# Tuning a minibinder against thioredoxin

The starting design is a helical minibinder of 68 residues that lays its first helix across a thioredoxin from Lachnospiraceae.

Starting binder: ENVLERLRRRLIYRITVYYLTNGLPDEADYEEQIEMARNGTPEEIIRWLRERGFERFARLFERAWREQ

Target: MSVMKVTNSNYTQEVLESNVPVLIDFFADWCMPCKMFAPIVDEVAAAHEGKVKVVKINIDDDPELAQEYRVMSIPTLKLVDAKEVKGTNVGAMSKAELESWLLGHGVQL

Structure prediction before any mutation:
């Protein structure tokens, strides 16, 4: 299952109203590190479906939403739970690092 | 805020994220791009964006300029 793209039009439903923690991958089409990171994010999303909801936001499509999250470089991950940002990671990670990071922020995998 | 002003702010954000993400180019190049985004006429910005291959953003500016 590919990671769902979120825009301003579905943000409330897919992120704020989620009943599990939401991992947001902020990216842009010009960002090569983002493209290299995307397969790792996809793997984590597939492995932990139902435990964490993984979405992506293109900062060129929704710059105001990205600015609301204070994203200043990409890729950046934001973990959102109960309408609060629980964690931020700037830059790419390995799969093992990402899973460890999620566990460290209280996500049951 | 009118559409052109919002598009200027979006462009500034894009330039800033690009600069911070890529660890790039000298400060003068960044400052020149920001100056264009803030103070360029719509015609100048549209031309500048097209020269850089940013056709989609250029068309957003062009549409907003025609509709102001």
């Amino acid at each position: 299952m590919s990671v769902m793209k979120v825009t301003n039009s579905n943000y409330t439903q897919e992120v704020l109203e989620s009943n599990v923690p939401v991992l947001i991958d902020f990216f842009a089409d010009w960002c090569m590190p983002c493209k290299m990171f995307a397969p790792i994010v996809d793997e984590v999303a597939a492995a932990h479906e139902g435990k964490v909801k993984v979405v992506k936001i293109n900062i060129d499509d929704d710059p105001e939403l990205a600015q609301e999250y204070r994203v200043m470089s990409i890729p950046t991950l934001k973990l959102v739970d109960a309408k609060e940002v629980k964690g931020t990671n700037v830059g790419a990670m390995s799969k093992a690092e990402l899973e460890s990071w999620l566990l460290g922020h209280g996500v049951q995998l | 805020e009118n559409v052109l002003e919002r598009l200027r702010r979006r462009l500034i954000y894009r330039i800033t994220v690009y600069y911070l993400t890529n660890g790039l180019p000298d400060e003068a190049d960044y400052e020149e791009q920001i100056e264009m985004a803030r103070n360029g006429t719509p015609e100048e910005i549209i031309r500048w964006l097209r020269e850089r291959g940013f056709e989609r953003f250029a068309r957003l500016f062009e549409r907003a300029w025609r509709e102001q």

All structures here are predicted, and every binding outcome is computed from them rather than measured.

Along the binder's first helix, Arg10 forms a salt bridge with the target's Glu64, and Arg14 with its Asp60. The binder's Tyr13, Val17, Tyr18, Leu20 and Thr21 cover a largely nonpolar target surface that includes Trp30, Ile59, Pro63, Met72 and Ile74. From the fourth helix, Arg56 reaches the target's Asp61.

Every substitution is in the binder. Each mutant is built from, and compared with, the best design so far, called the template.

## The acidic patch and its neighbours

What do Arg6Lys and Arg14Tyr together do to predicted binding?

They impair it severely. In the template, Arg6 only grazes the target's Glu64, while Arg14 pairs with the target's Asp60. Lysine keeps a positive charge and tyrosine does not, so position 14 is the likelier cause. However, the mutant has no reliable pose, and the two effects cannot be separated.

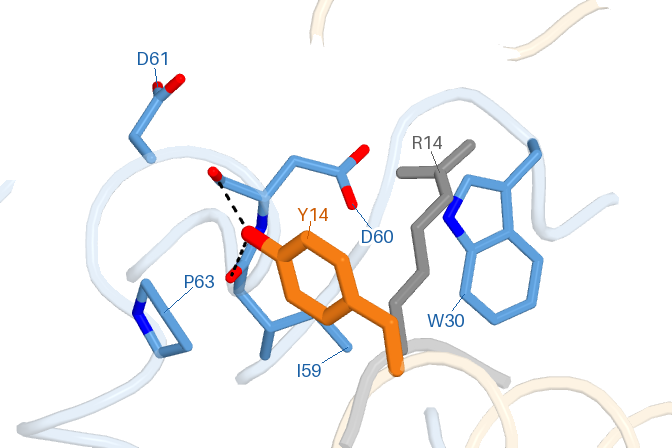
Arg14Tyr near the target's Trp30, Ile59 and Asp60, with the old side chain in gray, the new one in orange and target residues in blue. The close-ups each come from a single predicted structure, whose polar contacts are dashed; the description keeps to bonds found in a majority of the models.

True or false: would Tyr18Ile with Arg56Gln boost the computed affinity?

False; it stays about level, and the template is kept. Ile18 rests against the target's Trp30 as the tyrosine does, suggesting that this contact need not be aromatic. Gln56 gives up the salt bridge to the target's Asp61, and Arg10 loses its bridge to the target's Glu64. The contacts do not explain why these losses cost so little.

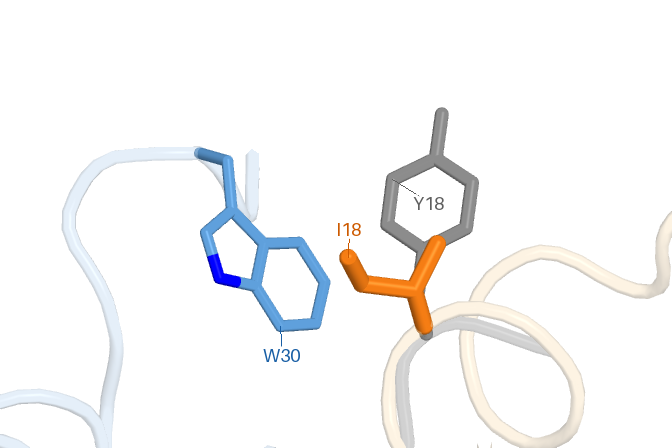
Tyr18Ile beside the target's Trp30.

How does Arg56Ala look for binding?

Very poor: predicted binding deteriorates sharply. Alanine has neither the reach nor the charge to pair with the target's Asp61, and the binder can no longer be placed with confidence. Since the Gln56 mutant holds level without that bridge, side-chain length may also matter, or its accompanying Ile18 may compensate.

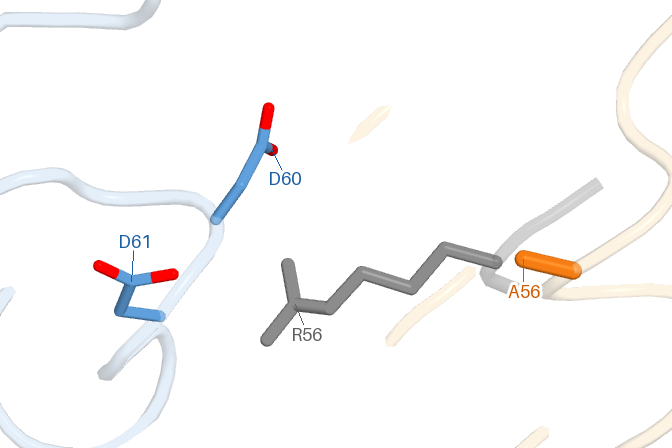
Arg56Ala by the target's Asp60 and Asp61.

After Arg10Met and Arg56Ala, does modelled binding go down?

Yes, it does. The pair removes the charges that meet the target's Glu64 and Asp61, and the pose is uncertain. The drop is smaller than with Arg56Ala alone, which hints that an uncharged methionine suits the spot where Arg10 lies against the target's Pro63.

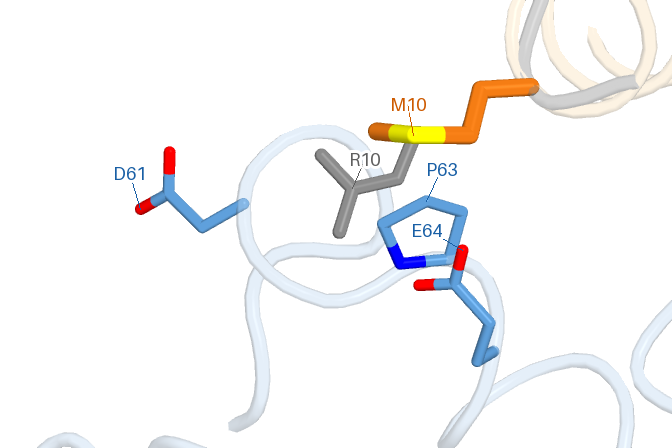
Arg10Met, overlaid on the template's pose, near the target's Pro63 and Glu64.

## The nonpolar face of the first helix

What effect are Tyr13Arg and Arg56Met predicted to have on binding?

They weaken it greatly, leaving no trustworthy pose. Tyr13 ordinarily nestles among the target's Ile59, Pro63, Ala66 and Gln67 and hydrogen-bonds to the backbone of its Val71. Arginine would bring a charge into that snug site, while Met56 cannot form a salt bridge with the target's Asp61. Either change could be responsible.

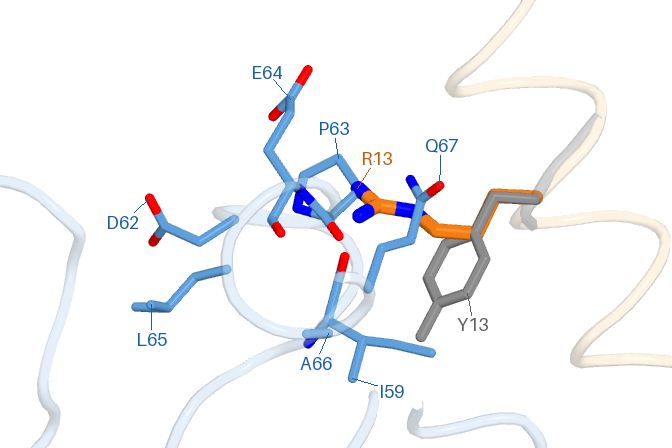
Tyr13Arg, overlaid on the template's pose, among the target's Ile59, Pro63, Ala66 and Gln67.

Is it true that Thr16Tyr with Thr21Met would raise the expected affinity?

No; it falls steeply, and the binder's placement becomes unclear. In the template, Thr16 just brushes the target's Met72, whereas Thr21 sits against the target's Trp30 and Ile74 and hydrogen-bonds to the Ile74 backbone. Methionine lacks threonine's hydroxyl, and both new side chains are larger, so a lost bond and crowding are both plausible.

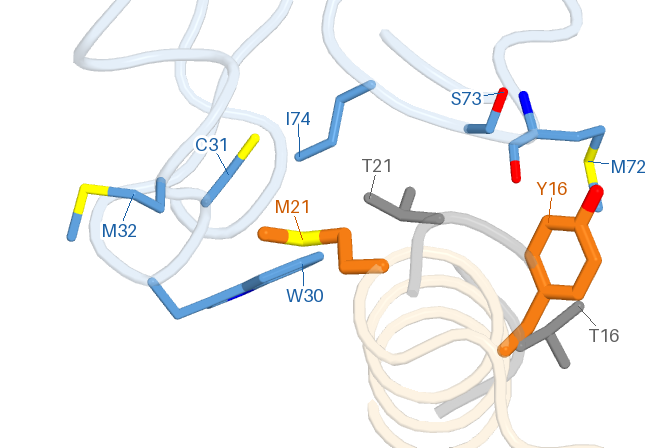
Thr16Tyr and Thr21Met, overlaid on the template's pose, with the target's Trp30, Met72 and Ile74.

## The loop and the acidic patch

How does Pro25Asp look for binding?

Promising: predicted binding improves, and this mutant becomes the template. Position 25 lies in the loop after the first helix, where neither residue keeps a contact with the target. Aspartate might relax the loop or alter the binder's charge balance, but the contacts offer no explanation.

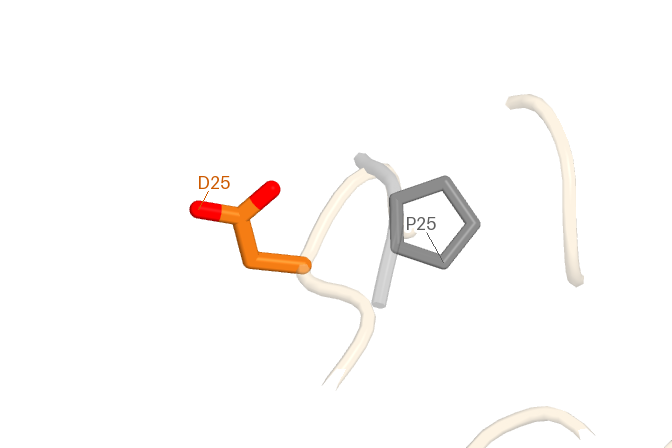
Pro25Asp, with the old binder overlaid on the new pose and no target residue near enough to draw.

Does computed binding drop after Arg56His?

Yes, and by a lot. Arg56 pairs with the target's Asp61, but His56 finds no lasting partner. Histidine is shorter, less flexible and mostly neutral, so it is probably ill suited to spanning the gap from the fourth helix.

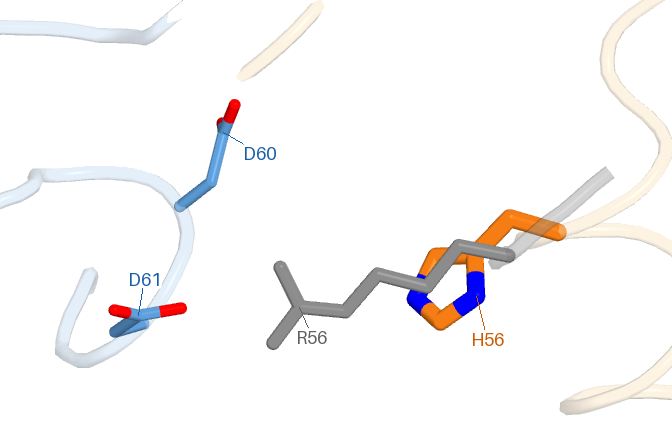
Arg56His by the target's Asp60 and Asp61.

## Around the target's Trp30 and beyond

What do Arg14His and Asn22Val do to modelled binding?

They impair it badly, and no dependable pose emerges. Asn22, at the end of the first helix, only skims the target's Trp30 in the template. Arg14 supplies the salt bridge to the target's Asp60, which histidine is unlikely to preserve. That makes position 14 the stronger suspect, without clearing the valine.

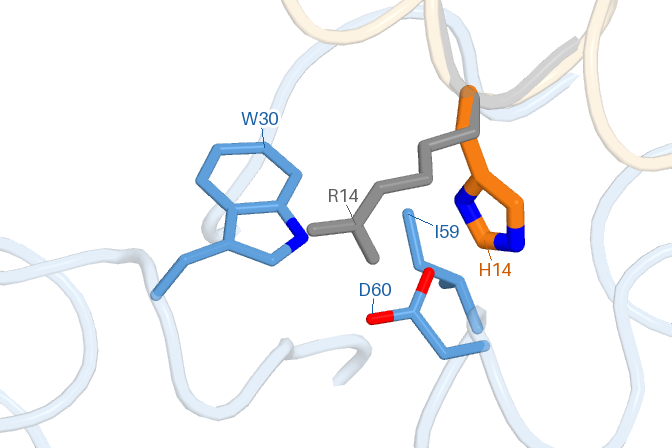
Arg14His, overlaid on the template's pose, near the target's Trp30, Ile59 and Asp60.

True or false: would Tyr18Thr boost the predicted affinity?

False; it goes down. Tyr18 leans on the target's Trp30, while Thr18 hardly reaches it. Isoleucine maintains that packing in the earlier double mutant, so threonine is probably too small and polar to cover the indole ring.

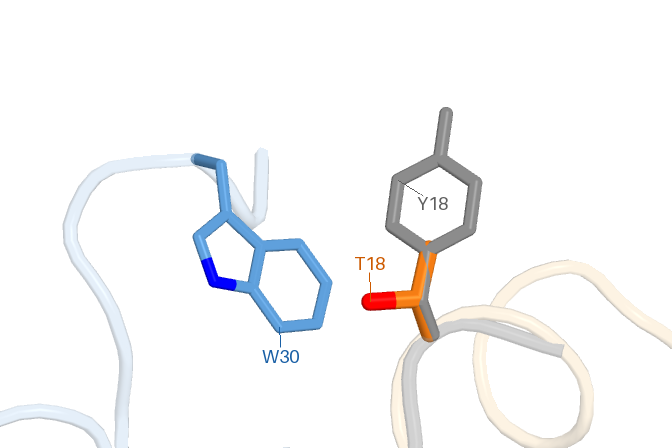
Tyr18Thr beside the target's Trp30.

What is the outlook for binding with Val17Phe?

Poor: computed binding is far weaker, and the pose is unresolved. Val17 sits at the centre of the interface, surrounded by the target's Trp30, Ile59, Met72 and Ile74. Phenylalanine is suitably nonpolar, but its ring probably overfills the space and holds the helix away from the target.

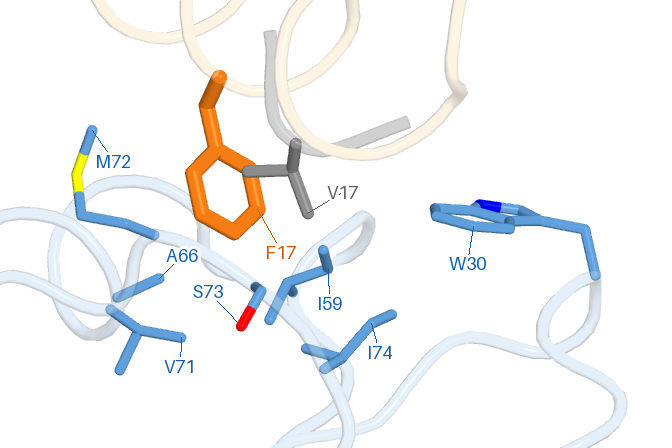
Val17Phe among the target's Trp30, Ile59, Met72 and Ile74.

After Glu27Pro, is binding expected to decline?

Yes, it declines. Neither residue holds a contact with the target from this position in the second helix, so any cause is likely to be indirect. Proline restricts the backbone and lacks an amide hydrogen, which may disturb the local fold.

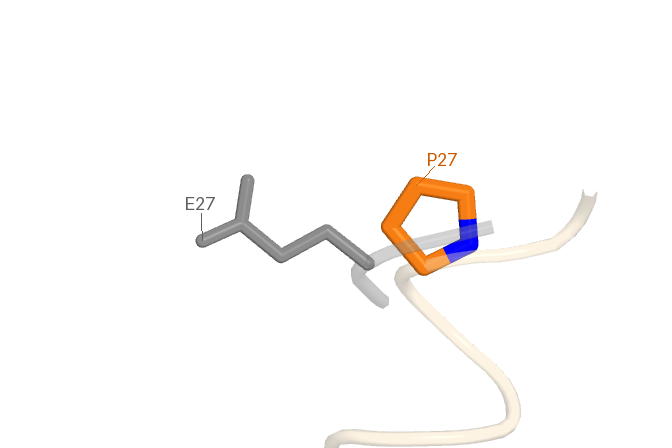
Glu27Pro, with no target residue near enough to draw.

What does Arg14Ser do to predicted binding?

It causes a large loss, with no convincing placement of the binder. Serine is short and neutral and cannot replace the salt bridge to the target's Asp60. This mutant isolates position 14, and it agrees with the tyrosine and histidine double mutants in suggesting a need for a long, positive side chain.

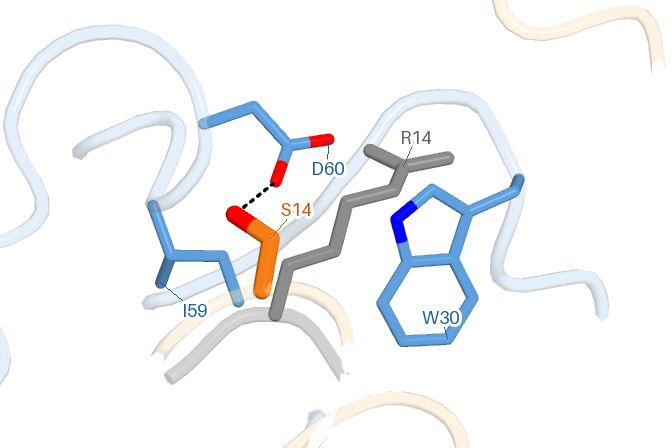
Arg14Ser near the target's Trp30, Ile59 and Asp60.

Is it true that Asn22Met would raise the modelled affinity?

Yes, it goes up, and Met22 joins Asp25 in the template. The contacts do not account for the gain: Asn22 lightly touches the target's Trp30, and Met22 has no consistent contact in this model. Methionine favors a helix more than asparagine or valine does, so it may steady the end of the binding helix.

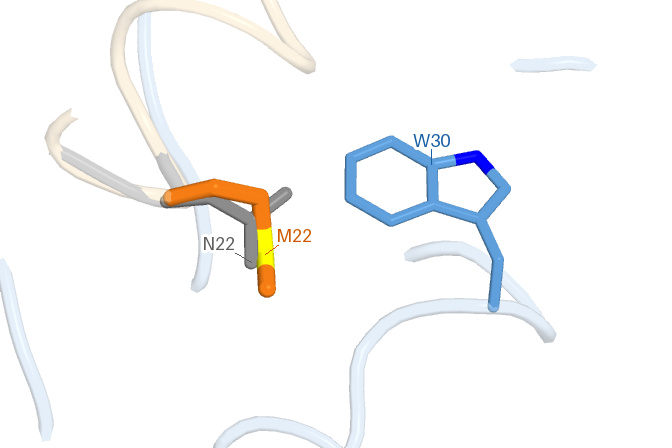
Asn22Met near the target's Trp30.

How does Tyr18His look for binding?

Very poor: predicted binding falls a long way. Yet His18 still lies against the target's Trp30, and the binder's Met22 now meets that ring too, so the contacts alone do not explain the fall. Taken with threonine and isoleucine, histidine suggests that this position prefers a sizeable hydrophobic surface to a small polar ring.

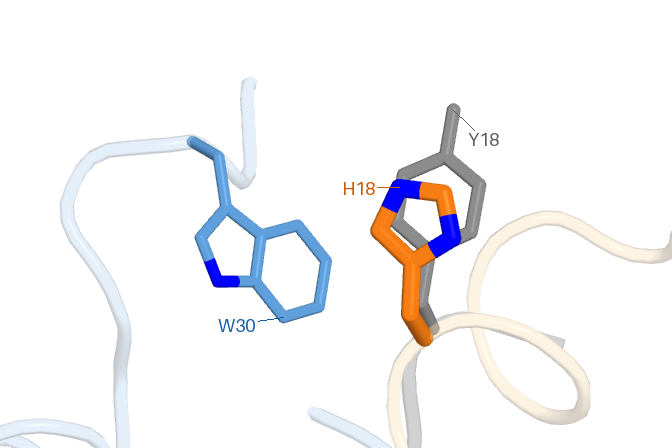
Tyr18His beside the target's Trp30.

## The target's helix from Pro63 to Gln67

With Tyr13Arg and Thr16Arg, does computed binding go down?

Yes, drastically, and the mutant has no well-defined pose. It loses the ring that lies against the target's Pro63 and Ala66, and trades Thr16's glancing contact with the target's Met72 for a long, charged side chain. Adding arginines to an already positive helix, opposite largely nonpolar residues, is plausibly costly.

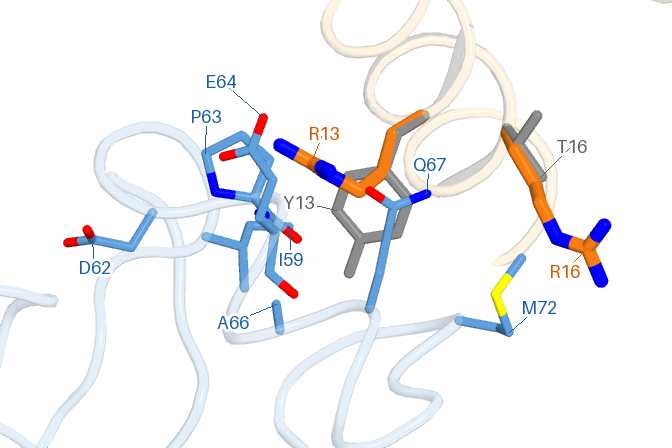
Tyr13Arg and Thr16Arg, overlaid on the template's pose, with the target's Pro63, Ala66, Gln67 and Met72.

What is Arg9Gln expected to do to binding?

It impairs it. In the current template, Arg9 on the first helix forms a salt bridge with the target's Glu64, whereas Gln9 makes no persistent contact. The shorter, neutral amide probably gives up useful attraction to this acidic edge.

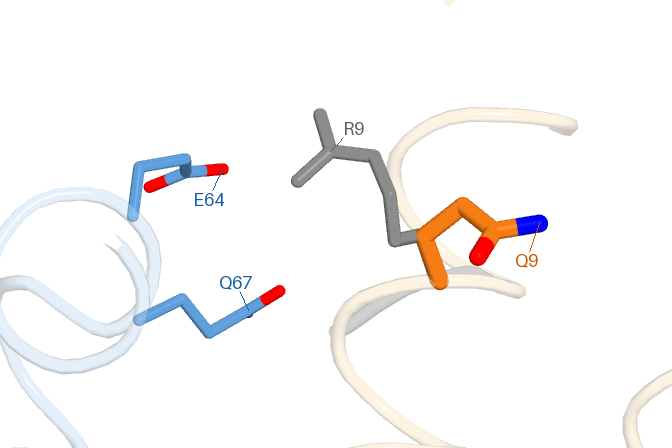
Arg9Gln near the target's Glu64 and Gln67.

True or false: would Tyr13Arg on its own boost the predicted affinity?

False; it plunges, and again the binder cannot be reliably positioned. This substitution is thus damaging without either earlier partner. Tyrosine appears to do two jobs, fitting against the target's Ile59, Pro63, Ala66 and Gln67 and hydrogen-bonding to its Val71 backbone. Arginine can donate hydrogen bonds, but probably cannot reproduce that fit.

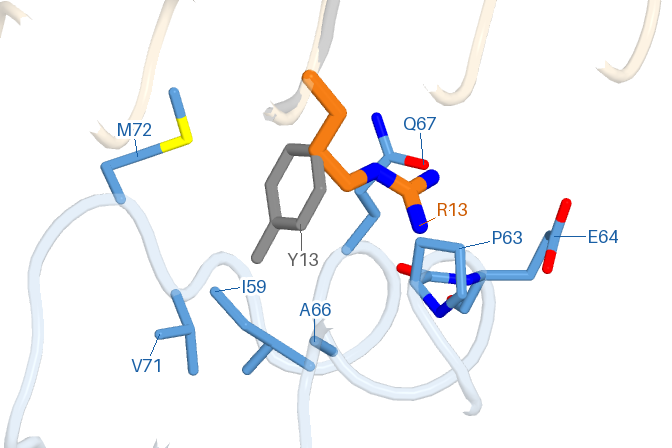
Tyr13Arg, overlaid on the template's pose, among the target's Ile59, Pro63, Ala66, Gln67 and Val71.

How do Arg10Tyr and Leu20Val look for binding?

Promising: modelled binding improves, and both are carried forward. Tyr10 lies over the target's Pro63 and Glu64, replacing the salt bridge to Glu64 with a hydrogen bond. Val20 only brushes the target's Met72 and Ser73, where leucine rests on Met72.

Neighbouring contacts shift as well. Arg9 gains a hydrogen bond to the target's Gln67. Tyr13 leaves the target's Ile59, settles against its Val71 and bonds to its Ala66 backbone, while Val17 loses touch with the target's Trp30. The helix may be seated better, though neither substitution can be credited alone.

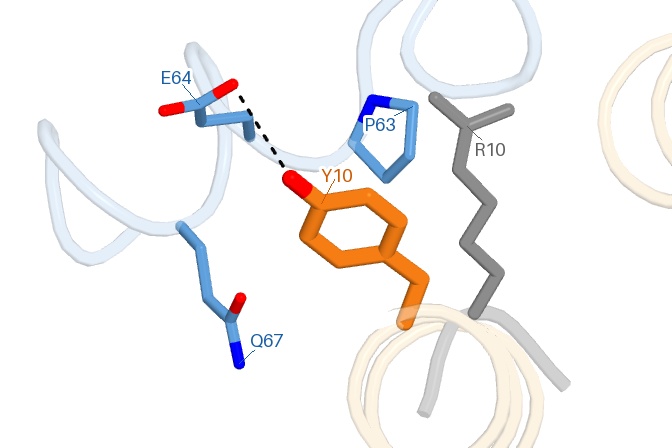
Arg10Tyr by the target's Pro63, Glu64 and Gln67.

## The whole interface

The best design carries Arg10Tyr, Leu20Val, Asn22Met and Pro25Asp. It is predicted to bind far better than the start, with a confidently modelled interface.

Final binder: ENVLERLRRYLIYRITVYYVTMGLDDEADYEEQIEMARNGTPEEIIRWLRERGFERFARLFERAWREQ

In this complex, the binder's Arg14, Tyr18, Thr21 and Met22 gather around the target's Trp30. On the fourth helix, Arg56 forms salt bridges with the target's Asp29 and Asp61, although it also comes close to the target's positive Lys5. The binder's Phe57 and Leu60 both rest against the target's Pro63.

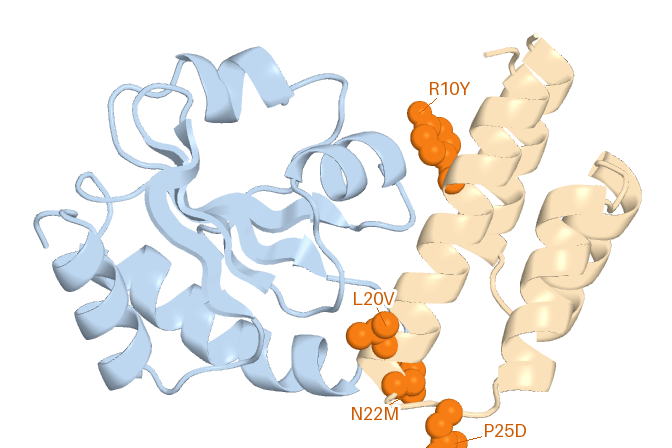
The final complex, with the target in pale blue, the binder in pale orange and side chains that differ from the start as orange spheres.

For this thioredoxin, the predictions favor a helix with a closely fitted nonpolar centre and positive side chains facing the acidic residues beside it. At the centre, they favor tyrosine at binder position 13 for packing and backbone hydrogen bonds, a compact hydrophobe such as valine at 17, and a substantial hydrophobic side chain at 18 against the target's Trp30. Thr21 and its backbone hydrogen bond look worth keeping, though that position is tested only in a pair.

Around the centre, they favor arginine at 9, 14 and 56, with glutamine at 56 tolerated alongside Ile18. Position 10 can do without a charge, since tyrosine serves well there together with Val20. Met22 and Asp25 help, possibly through the binder's own conformation. The predictions argue against arginine at 13, a bulky ring at 17, smaller polar residues at 18, short side chains at 14 or 56, and proline at 27.